How does a small protein grip a helix that mixes greasy side chains with charged ones? That is the problem posed by this site on FMN reductase from Sorangium cellulosum. Its leucines, valine and isoleucine invite hydrophobic packing, but the histidine, aspartate and arginine among them, and the backbone of the neighboring loops, need polar partners if they are to give up water. Every structure and every effect on binding described here is a computational prediction, not a measurement.

The target sequence is: MSGIAIITGSVSARSKTAALAARIAARLGREGFRVTTVNVRDLPAEDVLFGRVDSPAVADAARIVAEASGVVIATPIYKASYTGALKAFLDLLPQFGLAGKAVLPLATGGTLAHVLAIDYGLRPVLQSLGARHVLPGLFLLDKALRLGEDGALEIDDELGSKLEEVVRPFIDSVLREGLPLPARDVAA

The starting minibinder is: GENVDMADAKLFILAYLKEKMDPGFKDYLRRRLNMSDKEIEQLREEEAEFIEKYFPGASDEELEEILQ

Folding the sequences together gives this model.
């Protein structure tokens, strides 16, 4: 019930966006969620590009998303848009594949104008997939993100506070949606 | 430090025109995109620099035509 999927659209092996996603995964894990990350670049490229929805890797990734109550999407912005790899994977989700879910979009890029790609590019796709609640997005400049030698994202206090301000409302949305109603109604 | 990608021109023009024409645009950036006031001002500066560099002398109408 309270599972979270993180979908990364990075095509690079050493990605600031993927490192950001890993930090968010750790934060969500500390909240008690079961977090599973789908790195689209790790899926067999022909299976994704040719729409092989029965591929075991694609089917497993789609199942992870289907079972999640919340989805975090983390993508770099290239050419004014989220990546083609991310879109190719999202195209393989079933009709209304985000129905009932809270979705948190995160993007990274080279200039602040890229922030508009979240709502003008990605949000229509998320809405088309039936997302229940697309949270306010977050855009971070590439130059504000540093990777240590181990590839982990270095976080100063200012960035950490900003991430918490973004992640907290997403957590709240997931918990409100995912709570079962008692078998008897509240009048009992 | 990435250089500005000319494929991004429409996003810069959109931000620039929204800043001038839509009184709700700053609130939108704060609420829907979690931008601080400092980031919003920096975006405005980047928009102005982009327009001056790549579309010097363009009127707002000319910029709107590029957006279509």

The binder has 68 residues, so any higher number belongs to the target. Its first helix lies against the target's Ala80, Ala113 and His114, its second meets Val115 through Asp119, and its third covers Leu112. Each step mutates the best design so far, the incumbent.

We begin with L11F and L29Y, and the variant ranks far worse. In the starting binder, Leu11 in the first helix fits against the target's Ala80, Ala113 and His114, while Leu29 in the second only grazes Leu116. No reliable complex emerges with the two aromatic rings. Crowding is plausible, though we cannot say at which position.

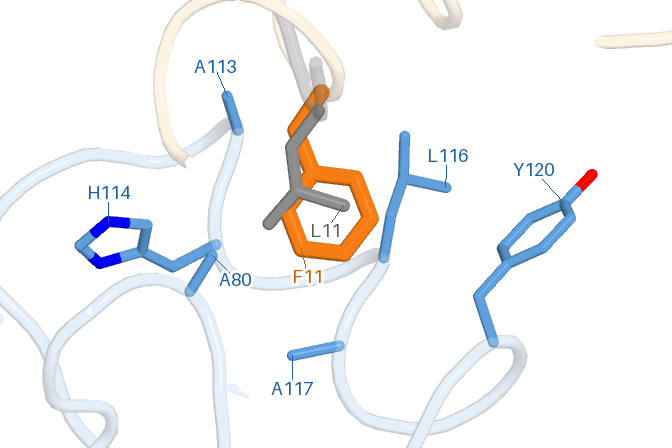
L11F beside the target's Ala80, Ala113 and His114, with the old side chain gray, the new one orange and target residues blue. In every panel, a dashed line is a polar contact in that particular model; some don't hold up in repeat predictions, and the text doesn't count them.

Step two combines D8E and F12H in the first helix, and is predicted to bind better. The binder's Asp8 already hydrogen-bonds to the target's His114 and Ala80 backbone. Glutamate, one methylene longer, keeps both bonds, reaches the Lys79 backbone too, and packs against Lys79 and Ala80. His12 touches the target's Thr111 and Ala113 just as phenylalanine does. A few contacts disappear, including the bond from the binder's Glu46 to Thr111. Extra reach is an attractive explanation, but the mutations share the credit, and both enter the incumbent.

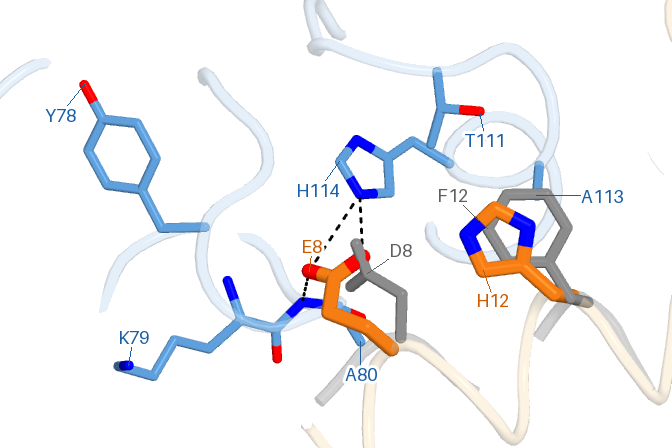
D8E and F12H near the target's Lys79, Ala80, Thr111, Ala113 and His114.

Next come E8D, H12F, M21L and M35L, which together rank far worse. Back as aspartate, binder position 8 loses its packing and its bond to the target's Lys79 backbone. Phe12 and the loop residue Leu35 keep their predecessors' contacts, and position 21 stays off the interface. The binder's Arg32 also loses its backbone bond to Gly137. This fits a preference for Glu8, although the methionine replacements may contribute.

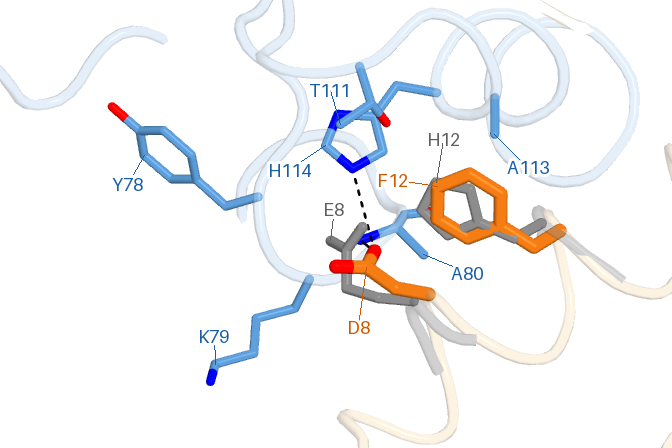
E8D and H12F with the target's Lys79, Ala80, Ala113 and His114.

Step four, E8W, L11Q, R31V and L33F, is predicted to be very harmful. The model cannot place this binder with confidence. Tryptophan removes the carboxylate facing the target's His114, glutamine makes a hydrophobic contact polar, and phenylalanine enlarges the leucine resting on Val115 and Ile118. Any of these could matter, while the binder's Arg31 has only a faint contact with Pro136 to lose.

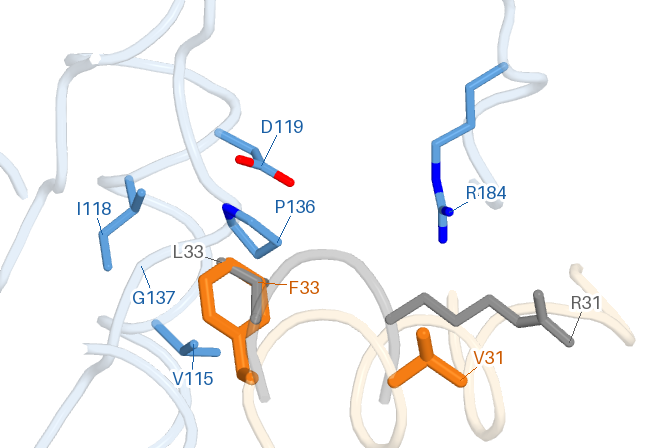
L33F and R31V near the target's Val115, Ile118 and Pro136.

With H12Y, E19F, M21T and N34S, the design ranks far worse. The binder's Tyr12 gains a hydrogen bond to the target's Thr111, but Ser34, in the loop after the second helix, gives up asparagine's bond to the Gly137 backbone and its packing on Val166. Binder positions 19 and 21 make no lasting contact. Arg32 and Leu33 also let go of the target's Gly137 and Ile118, respectively, so one new hydrogen bond comes with a looser fit elsewhere.

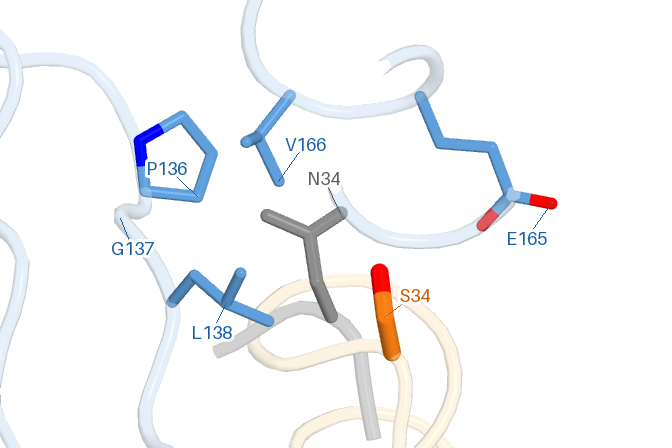
N34S beside the target's Gly137, Glu165 and Val166.

Step six brings E8Q, R31Y, R32K and E39D, and is predicted to bind much worse. In the incumbent, Arg32 forms a salt bridge with the target's Asp119, and Glu39 forms one with Lys162. Lysine and aspartate keep those charges but change their reach and geometry, while glutamine neutralizes position 8 and tyrosine puts a ring at peripheral position 31. With no dependable binding pose, we cannot separate the effects.

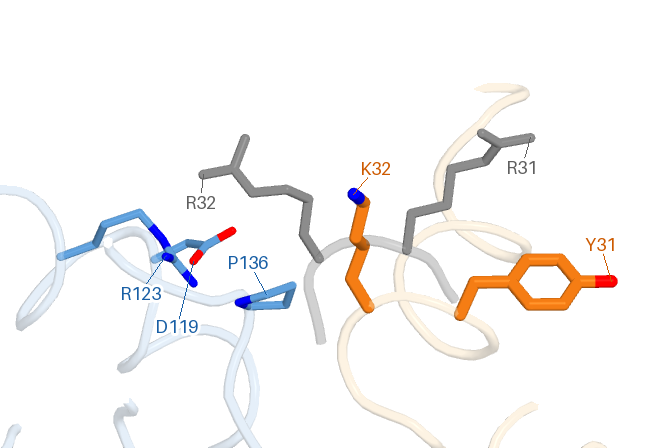
R32K and R31Y near the target's Asp119, Arg123 and Pro136.

Now take N34S with R44A: the pair ranks far worse. The model finds no convincing arrangement of the two proteins. Shortening the binder's Asn34 puts its contacts with Gly137 and Val166 at risk. Arg44, in the third helix, has no steady partner on the target, so any role it plays is presumably indirect.

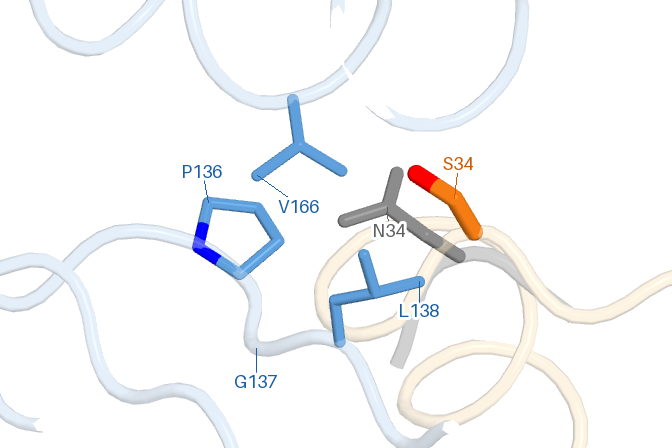
N34S, laid onto the incumbent's pose, near the target's Gly137 and Val166.

Step eight pairs N3P with R44A and is predicted to be strongly harmful. Neither binder residue holds on to the target in the incumbent, yet the variant has no trustworthy pose. The contacts do not explain this. Perhaps the binder's own structure suffers.

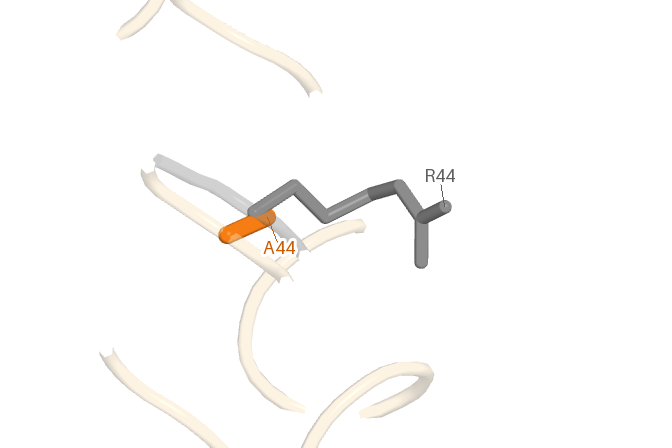
R44A, with no target residue close enough to be drawn.

V4P and N34S follow, and this variant ranks far below the incumbent. Again the placement is uncertain. The binder's Val4 sits in the opening loop without a steady target contact, and proline would restrict its backbone. Either that constraint or the shorter side chain facing the target's Gly137 could be responsible.

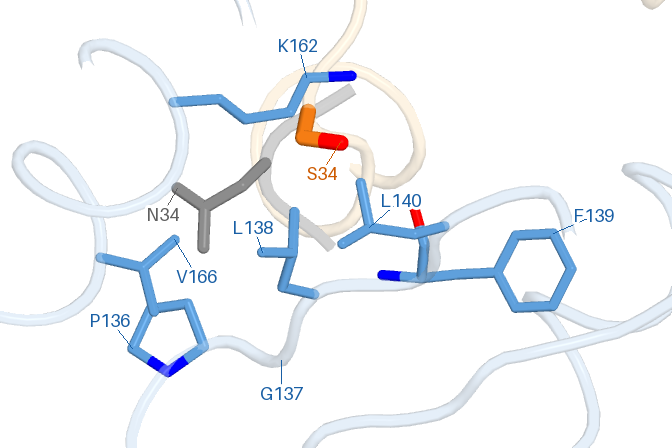
N34S, laid onto the incumbent's pose, with the target's Gly137, Lys162 and Val166.

In step ten, A7H, E8N, E39P and L43N are predicted to bind far worse. No credible complex results. Histidine adds bulk near the target's Lys79 and Ala80, and asparagine takes both length and charge from binder position 8. In the third helix, proline removes the salt-bridge partner of the target's Lys162 and may distort the backbone, while Asn43 offers a polar amide to Leu112 and Ala113.

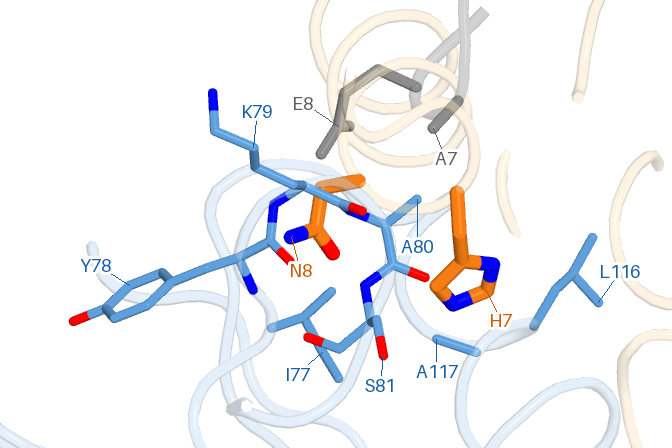
E8N and A7H, laid onto the incumbent's pose, beside the target's Lys79 and Ala80.

The next pair, A15I and L43M, ranks much worse. Where the binder's Ala15 only brushes the target's Leu116, isoleucine packs against both Leu116 and Ala113. But Met43 keeps only Leu112, losing Ala113, and the binder's Glu8 loses its packing on Lys79 and Ala80 along with its bond to the Ala80 backbone. Added bulk may be nudging the first helix out of position.

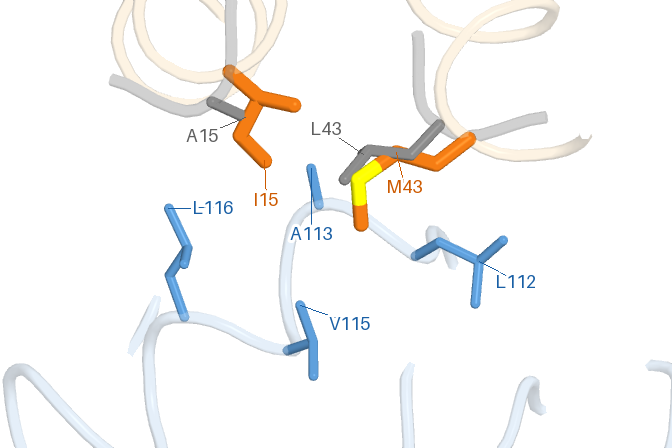
L43M and A15I against the target's Leu112, Ala113 and Leu116.

Step twelve introduces E8Q, L14A, E46R and E47D, a set predicted to be very harmful. The pose becomes unreliable. Besides neutralizing the binder's Glu8, it cuts back Leu14, which covers the target's Leu116 and Tyr120. It also reverses one charge and shortens another in the third helix, at the fringe near Thr111. The first two mutations disturb more contacts, making them the likelier causes.

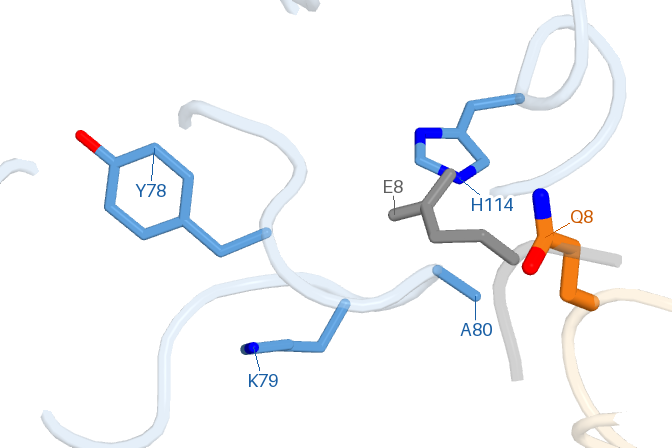
E8Q near the target's Lys79, Ala80 and His114.

Then we have E19F, M21T, N34S and E47S, and the design is predicted to bind better. Here the binder's Ser34 keeps the hydrogen bond to the target's Gly137 backbone, though not the packing on Val166. Phe19, Thr21 and Ser47 make no steady target contact. The binder's Leu11 regains Ala113, while Glu8 stops packing on Lys79. These small shifts do not readily explain the gain.

Notice that step five shares three of these mutations. The difference must lie in keeping His12, adding Ser47, or both, and serine at 34 is evidently acceptable in some settings. All four mutations pass into the incumbent.

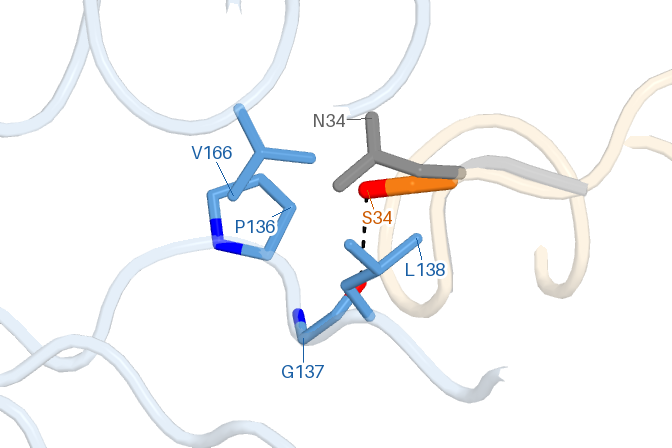
N34S with the target's Pro136, Gly137, Leu138 and Val166.

Step fourteen, with E8K, L29F, L33Y and E39R, ranks far worse. The model settles on no convincing pose. Two acidic binder residues turn positive: position 8 beside the target's His114 and near Lys79, and position 39 opposite Lys162. Repulsion is a reasonable inference, though two new rings in the second helix may also crowd the target's Val115, Leu116 and Ile118.

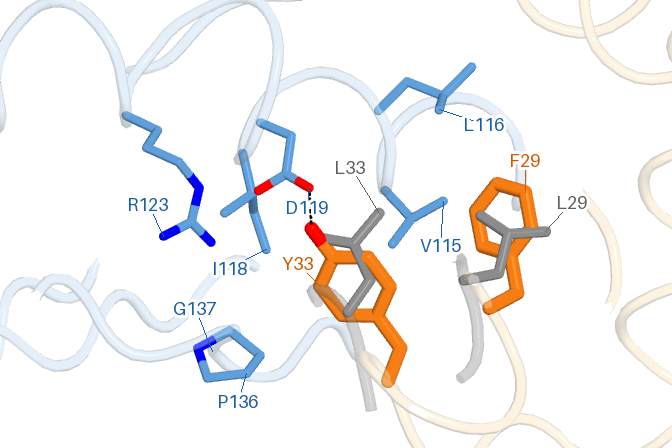
L33Y and L29F near the target's Val115, Leu116, Ile118 and Asp119.

Y28F and L33Y, both in the second helix, are predicted to bind worse. The binder's Phe28 still packs on the target's Asp119 but lacks the hydroxyl to bond with it. Tyr33 keeps leucine's packing and bonds to both the side chain and backbone of Asp119. Meanwhile, the binder's Arg32 and Ser34 lose their bonds to Gly137. Moving the hydroxyl seems to satisfy the aspartate at the expense of the adjoining loop.

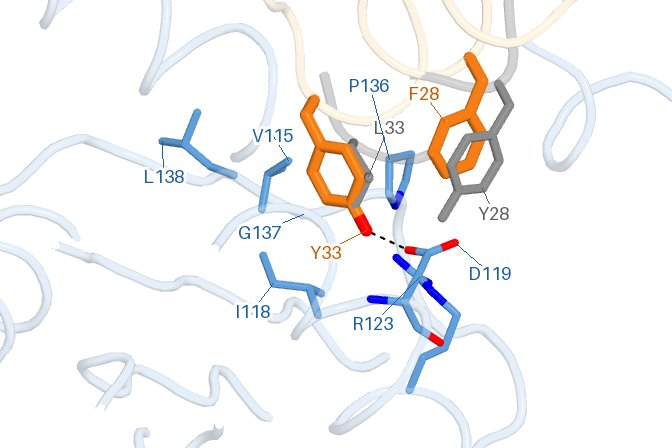
L33Y and Y28F around the target's Ile118, Asp119 and Gly137.

The best design overall is therefore the one from step thirteen, carrying D8E, F12H, E19F, M21T, N34S and E47S. It ranks far better than the start, and its interface is predicted with confidence.

Its sequence is: GENVDMAEAKLHILAYLKFKTDPGFKDYLRRRLSMSDKEIEQLREESAEFIEKYFPGASDEELEEILQ

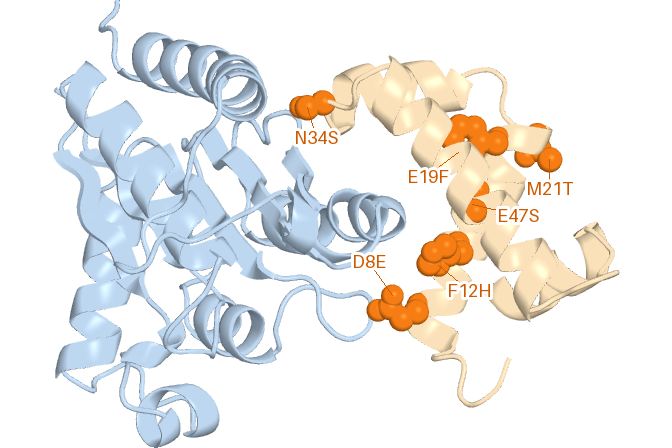
The final complex, with the target pale blue, the binder pale orange and side chains that differ from the start as orange spheres.

So what does this target want? The predictions favor a hydrophobic center: the binder's Leu11 against Ala80, Ala113 and His114, Leu14 and Phe25 on Leu116, Leu33 and Met35 on Val115, and Leu43 on Leu112. Around it they favor well-placed polar groups: the binder's Glu8 reaching His114 and the Ala80 backbone, His12 beside Ala113, Tyr28 bonding to Asp119, and Glu39 pairing with Lys162. The binder's Arg32 backbone and a small polar residue at 34 hold the target's Gly137.

Since mutations always come in groups, the cautions are inferences too. The predictions argue against enlarging binder positions 11, 15, 29 and 33, shortening or removing the acids at 8 and 39, and putting proline in the opening loop or third helix. Above all, they favor keeping the contacts at the target's Ala80 and Gly137 loops intact over adding new ones at their expense.